Designing a minibinder for an ArsR family regulator

The starting design is a 73-residue minibinder that lays its third strand alongside a strand of its target, an ArsR family transcriptional regulator from Nitrososphaerota. All structures and binding effects here are computer predictions, not measurements.

Target sequence: MSANHGQLVFTRFNHTEIAILTLLVKKSLHVRALRRELADNGAVSKHLKHLEELDLIKREKIKGRIINILTPKGRQVAKTFKILVV

Starting design: MTERQRKIVERYVRKMKELLPDADESVEDLFEALVAAGVEELDADDFVPMVDEDGNAFVIVRIGGQLYRVEEQ

In silico complex, binder last:
Amino acid sequence: MSANHGQLVFTRFNHTEIAILTLLVKKSLHVRALRRELADNGAVSKHLKHLEELDLIKREKIKGRIINILTPKGRQVAKTFKILVV
Amino acid sequence: MTERQRKIVERYVRKMKELLPDADESVEDLFEALVAAGVEELDADDFVPMVDEDGNAFVIVRIGGQLYRVEEQ
Repeated sequence: MSANHGQLVFTRFNHTEIAILTLLVKKSLHVRALRRELADNGAVSKHLKHLEELDLIKREKIKGRIINILTPKGRQVAKTFKILVV
Repeated sequence: MTERQRKIVERYVRKMKELLPDADESVEDLFEALVAAGVEELDADDFVPMVDEDGNAFVIVRIGGQLYRVEEQ
């Protein structure tokens, strides 16, 4: 019986994604704030989509703005990255 | 990450999954799993085993300055 379908998934994070996650540990942020902190106008939205697909962030509409918020898994990962990058 | 490094990480993640949910209660079992999987030969800058809210094992590993998350689907 071949009941084991577990495939290992290896996800590589680039520096922008690491930076996004570590910034969000401190405070949930709108995409404009993230772009300002990272000085990266072109790639932040793509990275946010990838992080959302990984279930590391969620996006909530609060008072007409879309705010990026760490999920519990995302917070755990982001705190780990914060320690490893320092 | 080389294929050899990949296989070492795979062995550890699968062994850690076998040891759950009791892994937090026996640090020596987790250490033995690291040795058995060959993690000492991994040449990783950082190797951080973790368990998510659903109880699924995963690892954060840094190799050659690159960060990876490794998990079983």

Binder residues Leu67, Arg69, Glu71 and Gln73 form backbone hydrogen bonds with target Phe13, Thr11, Val9 and Gln7, respectively. The binder's first helix covers target Leu8 and Phe10, while its sheet rests against the target helix bearing Lys73, Val77, Thr80, Phe81 and Leu84. Each variant is made from the baseline, the best design so far, and compared with it.

1. Problem: Do glutamate in place of binder Arg6, isoleucine in place of Val48 and histidine in place of Gln73 leave binding unchanged? Solution: No, predicted binding goes down. The original residues touch target Phe10, Thr80, Leu84, Gln7 and Val9. The variant cannot be placed reliably on the target, and no single change can be blamed.

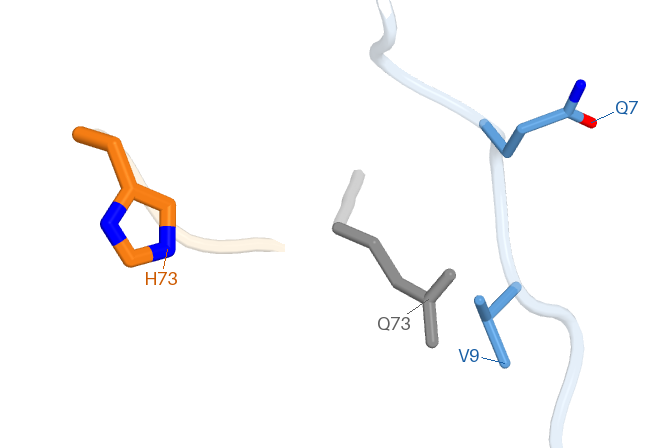
Histidine (orange) in place of binder Gln73 (gray), overlaid on the baseline pose, with target Gln7 and Val9 (blue). In every panel, a dashed line is a polar contact in that particular model; the text counts only contacts that most of the models share.

2. Problem: How does predicted affinity respond to leucine in place of binder Glu71? Solution: It falls sharply. Glu71 bonds to target Val9 through its backbone, which leucine could also do, yet no dependable complex emerges. That contact does not explain the loss.

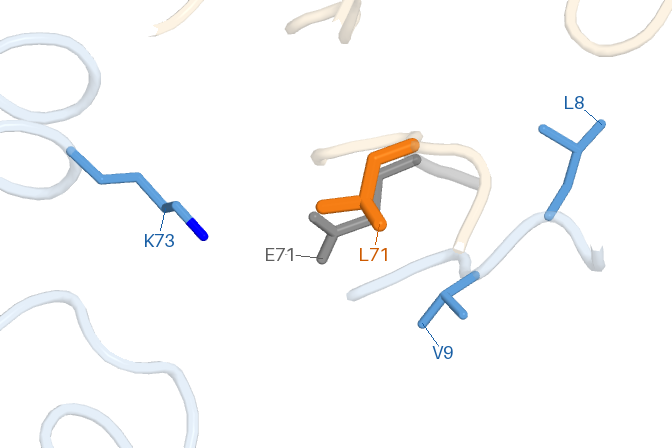
Leucine in place of binder Glu71, with target Leu8, Val9 and Lys73.

3. Problem: Is binding lost with tyrosine in place of binder Val13? Solution: No, predicted binding improves, and this becomes the baseline. Valine touches target Leu8, whereas tyrosine finds no lasting partner. The binder shifts: its Asp24 bonds to the backbone of target Gly6, its Val48 trades target Leu84 for Phe81, and its Met50 trades target Gln76 for Leu56. The benefit may come from this reseating.

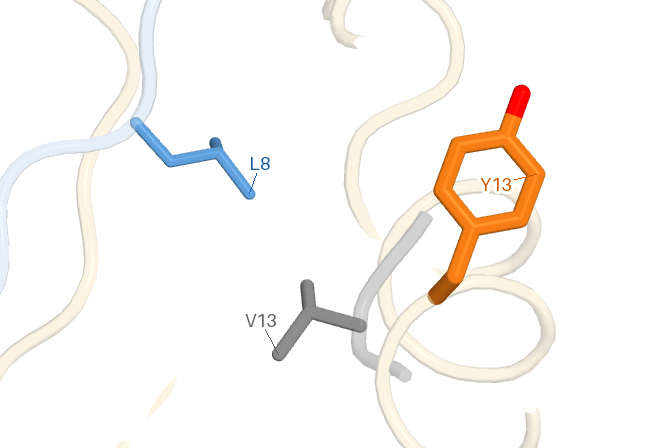
Tyrosine in place of binder Val13, with target Leu8.

4. Problem: Will proline in place of binder Leu34 let the binder engage the target more strongly? Solution: No, it is predicted to engage far less strongly. Leu34, in the second helix, lies against target Phe10, while the variant has no reliable placement. Proline removes a backbone hydrogen bond donor and probably disturbs the helix.

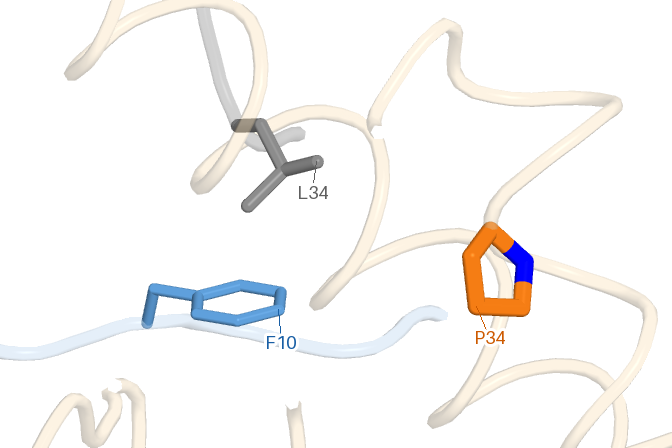
Proline in place of binder Leu34, overlaid on the baseline pose, with target Phe10.

5. Problem: Is proline in place of binder Glu71 affinity-enhancing, affinity-reducing or neutral? Solution: Strongly affinity-reducing, by prediction. Glu71 pairs with target Val9, and the variant's position is uncertain. Proline lacks the amide hydrogen used in strand pairing, although leucine's result suggests that losing glutamate also matters.

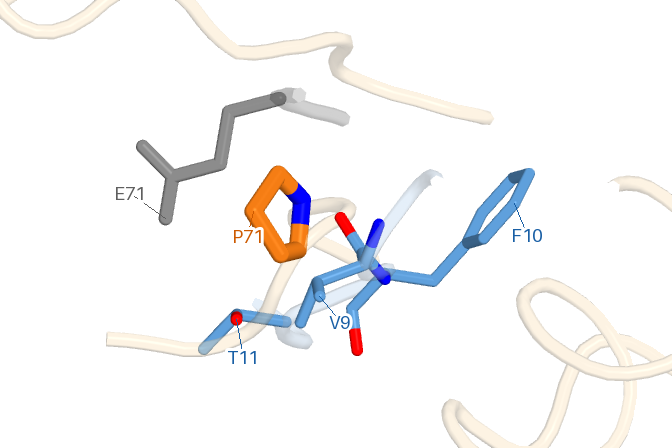
Proline in place of binder Glu71, overlaid on the baseline pose, with target Val9, Phe10 and Thr11.

6. Problem: Does threonine in place of binder Asp52 leave binding unchanged? Solution: No, computed binding drops steeply. This first-strand aspartate only grazes target Glu53 and Leu54, and the threonine variant yields no trustworthy complex. Such faint contacts leave the loss unexplained.

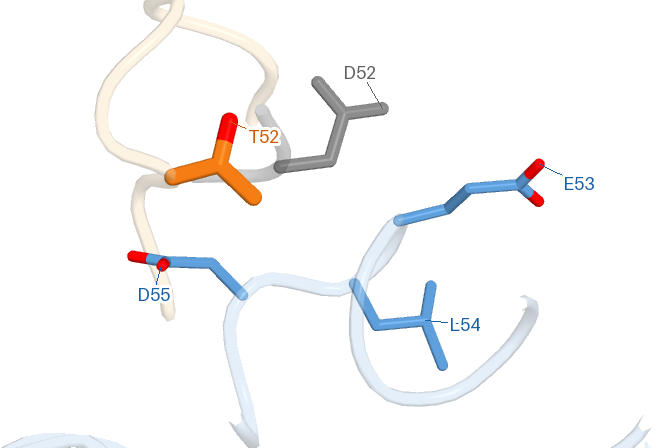
Threonine in place of binder Asp52, overlaid on the baseline pose, with target Glu53, Leu54 and Asp55.

7. Problem: What happens to predicted affinity with tyrosine in place of binder Leu20, aspartate in place of Pro49 and asparagine in place of Asp52? Solution: It falls greatly. The original residues merely brush target Leu8, Lys73, Glu53 and Leu54, and the variant finds no clear seat. Removing binder Asp52 again accompanies a loss, but either other change could be responsible.

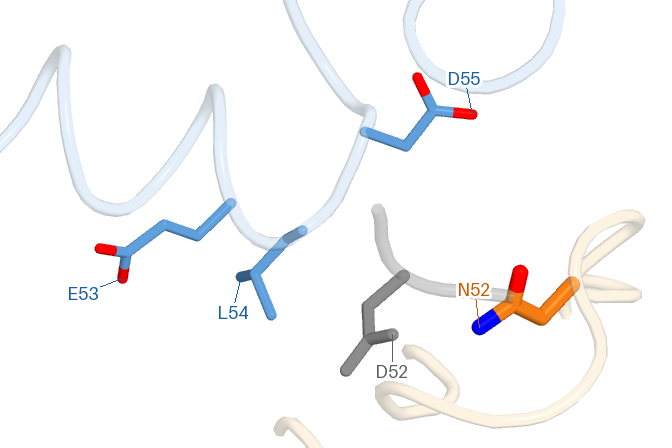
Asparagine in place of binder Asp52, overlaid on the baseline pose, with target Glu53, Leu54 and Asp55.

8. Problem: Is binding lost with phenylalanine in place of binder Val48? Solution: Yes, modelled binding declines sharply. Valine, on the first strand, fits against target Thr80 and Phe81. An aromatic ring may be too bulky there, though there is no reliable complex to confirm this.

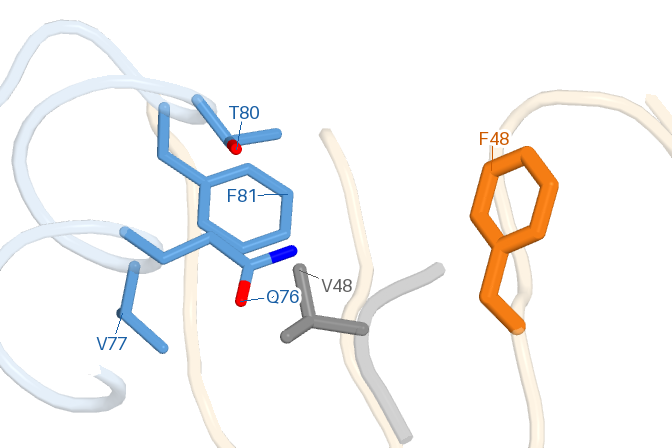
Phenylalanine in place of binder Val48, overlaid on the baseline pose, with target Gln76, Val77, Thr80 and Phe81.

9. Problem: Will lysine in place of binder Arg6, tryptophan in place of Tyr68 and leucine in place of Arg69 let the binder engage more strongly? Solution: Yes, far more strongly in the prediction, and all three carry forward. The binder shifts, and its Lys6 reaches target Phe10, which Arg6 no longer touches in the baseline. Binder Trp68 keeps tyrosine's contacts with target Phe10, Thr11 and Arg12. Binder Leu69 gives up a hydrogen bond to target His50 but retains the Thr11 backbone bond and Phe13 contact. A broader ring and an uncharged neighbor for target Phe13 may suit this surface, but the changes share the credit.

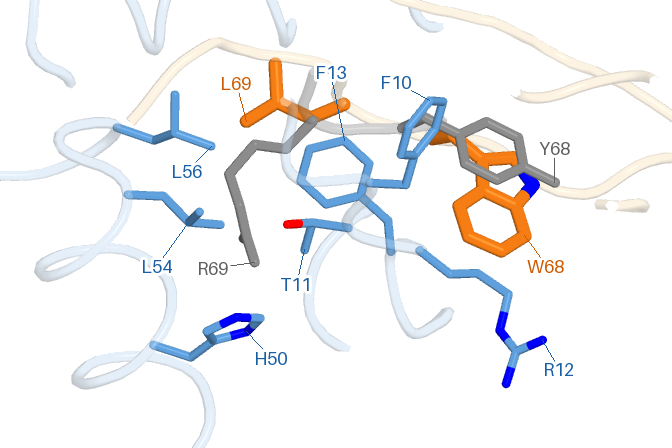
Leucine in place of binder Arg69 and tryptophan in place of Tyr68, with target Phe10 through Phe13, His50 and Leu54.

10. Problem: Taken together, are phenylalanine in place of binder Tyr13, lysine in place of Glu53 and aspartate in place of Glu71 affinity-enhancing, affinity-reducing or neutral? Solution: Roughly neutral as computed, so the baseline stays. Phenylalanine touches target Leu8, as tyrosine now does, while the loop lysine loses contact with target Pro72. Aspartate preserves both the backbone bond to target Val9 and the salt bridge that glutamate now makes with target Lys73, which may explain the tolerance.

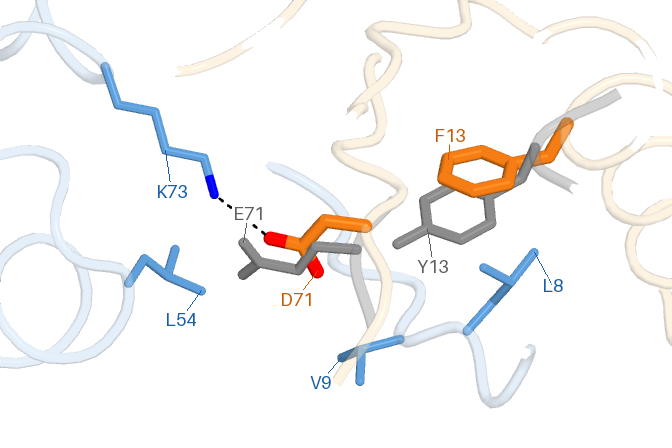
Aspartate in place of binder Glu71 and phenylalanine in place of Tyr13, with target Leu8, Val9, Leu54 and Lys73.

11. Problem: Do tyrosine in place of binder Met50, isoleucine in place of Leu67 and leucine in place of Gln73 leave binding unchanged? Solution: No, predicted binding goes far down. Tyrosine adds hydrogen bonds to target Gln76 and Thr80, and the terminal leucine keeps glutamine's contacts. Isoleucine keeps its backbone bond, but its side chain leaves target Phe13 and Ile18 for Leu84. The binder also shifts, drawing its first helix off target Phe10. Lost nonpolar contact may outweigh the new bonds, though no change is isolated.

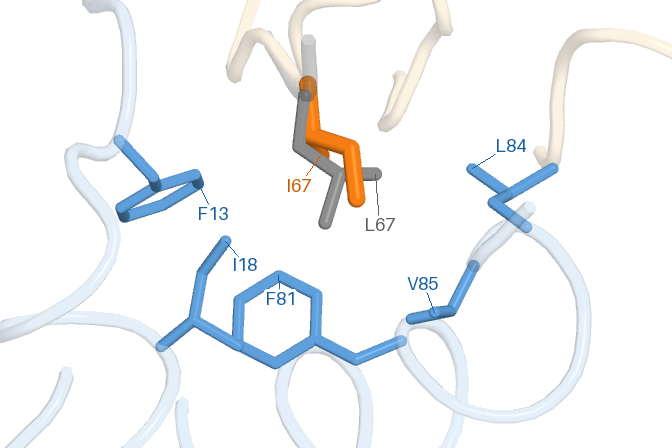
Isoleucine in place of binder Leu67, with target Phe13, Ile18, Phe81, Leu84 and Val85.

12. Problem: How does predicted affinity respond to tryptophan in place of binder Leu67? Solution: It rises, and the change joins the baseline. Tryptophan keeps leucine's backbone bond and its contacts with target Phe13, Ile18 and Phe81, and also reaches Leu84 and Val85. The larger ring probably fills this hydrophobic patch more completely.

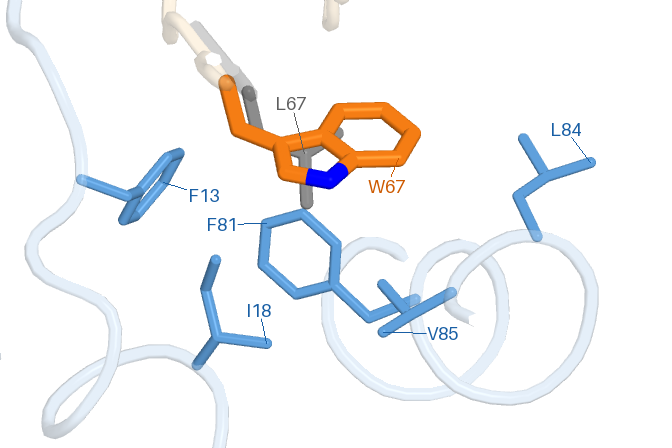
Tryptophan in place of binder Leu67, with target Phe13, Ile18, Phe81, Leu84 and Val85.

13. Problem: Is binding lost with valine in place of binder Glu71? Solution: Yes, predicted binding declines. The backbone bond to target Val9 survives, but the salt bridge to target Lys73 disappears. Alongside aspartate's tolerance, this suggests a preference for negative charge. The bridge cannot be the whole story, since leucine and proline fare badly in baselines that lack it.

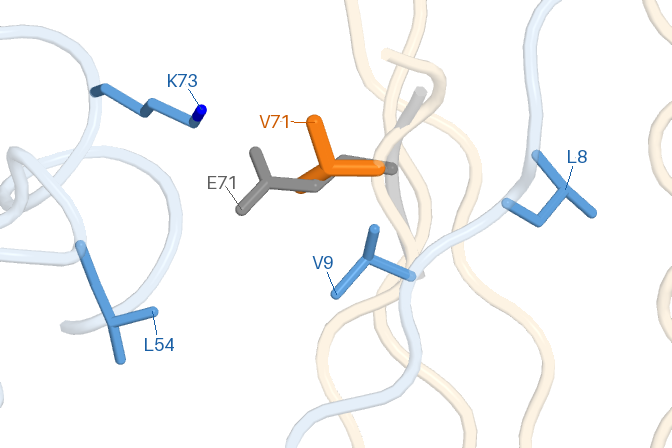
Valine in place of binder Glu71, with target Leu8, Val9, Leu54 and Lys73.

14. Problem: Will phenylalanine in place of binder Arg62 let the binder engage more strongly? Solution: No, less strongly, as modelled. This second-strand arginine only skims target Leu84, and phenylalanine makes no consistent contact. So small a difference offers little explanation.

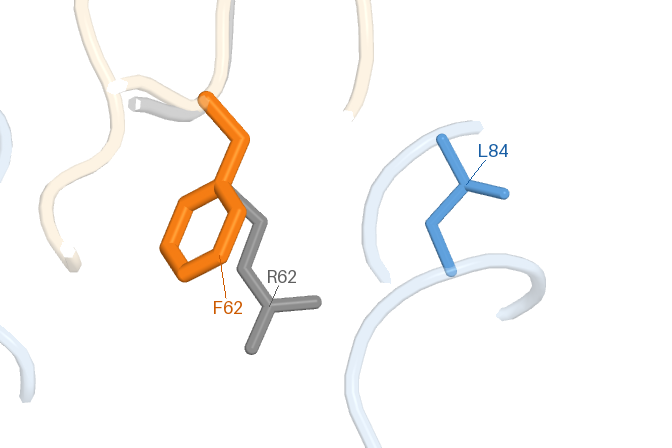
Phenylalanine in place of binder Arg62, with target Leu84.

15. Problem: Is valine in place of binder Asp46 affinity-enhancing, affinity-reducing or neutral? Solution: About neutral by prediction, and it is not kept. This first-strand position trades target Leu84 for Ile83, while binder Trp67 trades target Val85 for Thr80. These and other small rearrangements appear to cancel.

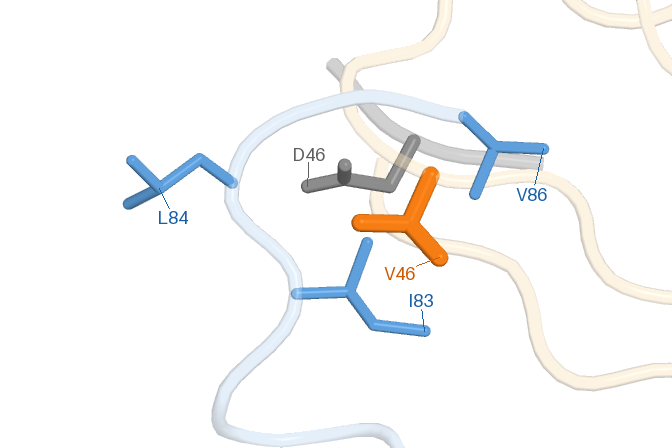
Valine in place of binder Asp46, with target Ile83, Leu84 and Val86.

16. Problem: Do glutamate in place of binder Lys6 and glutamine in place of both Glu18 and Glu72 leave binding unchanged? Solution: No, computed binding drops markedly. Binder position 6 loses target Phe10, position 72 loses its hydrogen bond to the backbone of target Gly6, and position 18 stays out of contact. Binder Arg14 also loses its bond to target Gly6. This end of the interface seems to loosen, but no change is tested alone.

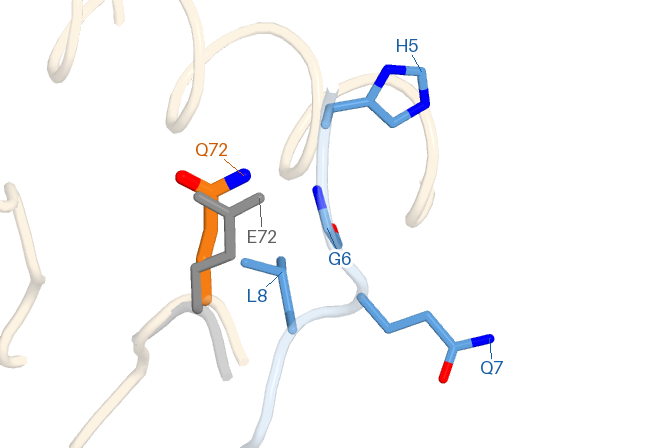
Glutamine in place of binder Glu72, with target His5, Gly6, Gln7 and Leu8.

The best design is variant 12, carrying Lys6, Tyr13, Trp67, Trp68 and Leu69. It has a confidently modelled interface and is predicted to bind far better than the start.

Final design: MTERQKKIVERYYRKMKELLPDADESVEDLFEALVAAGVEELDADDFVPMVDEDGNAFVIVRIGGQWWLVEEQ

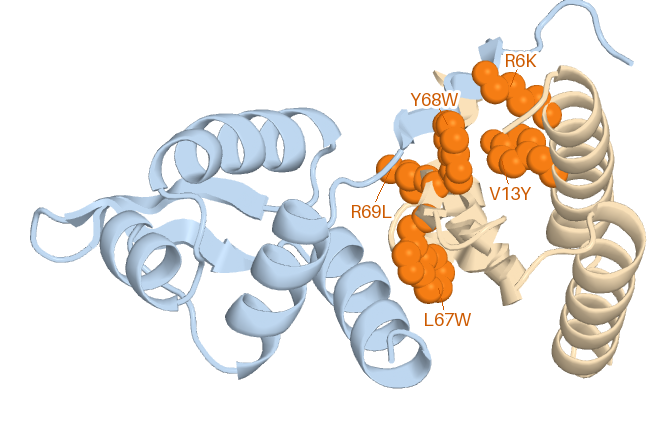
The final complex, with the target pale blue, the binder pale orange and side chains that differ from the start as orange spheres.

The predictions favor a binder whose positions 67, 69, 71 and 73 pair by backbone with the target from Phe13 back to Gln7. Binder position 67 does best with tryptophan, spanning target Phe13, Ile18, Phe81, Leu84 and Val85, and position 71 with an acidic side chain near target Lys73. Binder Lys6, Trp68 and Leu69 are favored as a group along target Phe10 to Phe13. An aromatic residue suits binder position 13, beside target Leu8, and compact valine suits position 48, against target Thr80.

Within the binder, the predictions argue against proline at 34 or 71, nonpolar residues at 71, phenylalanine at 48 or 62, and replacing Asp52. Glutamate at 6 is also suspect, though it appears only alongside other changes.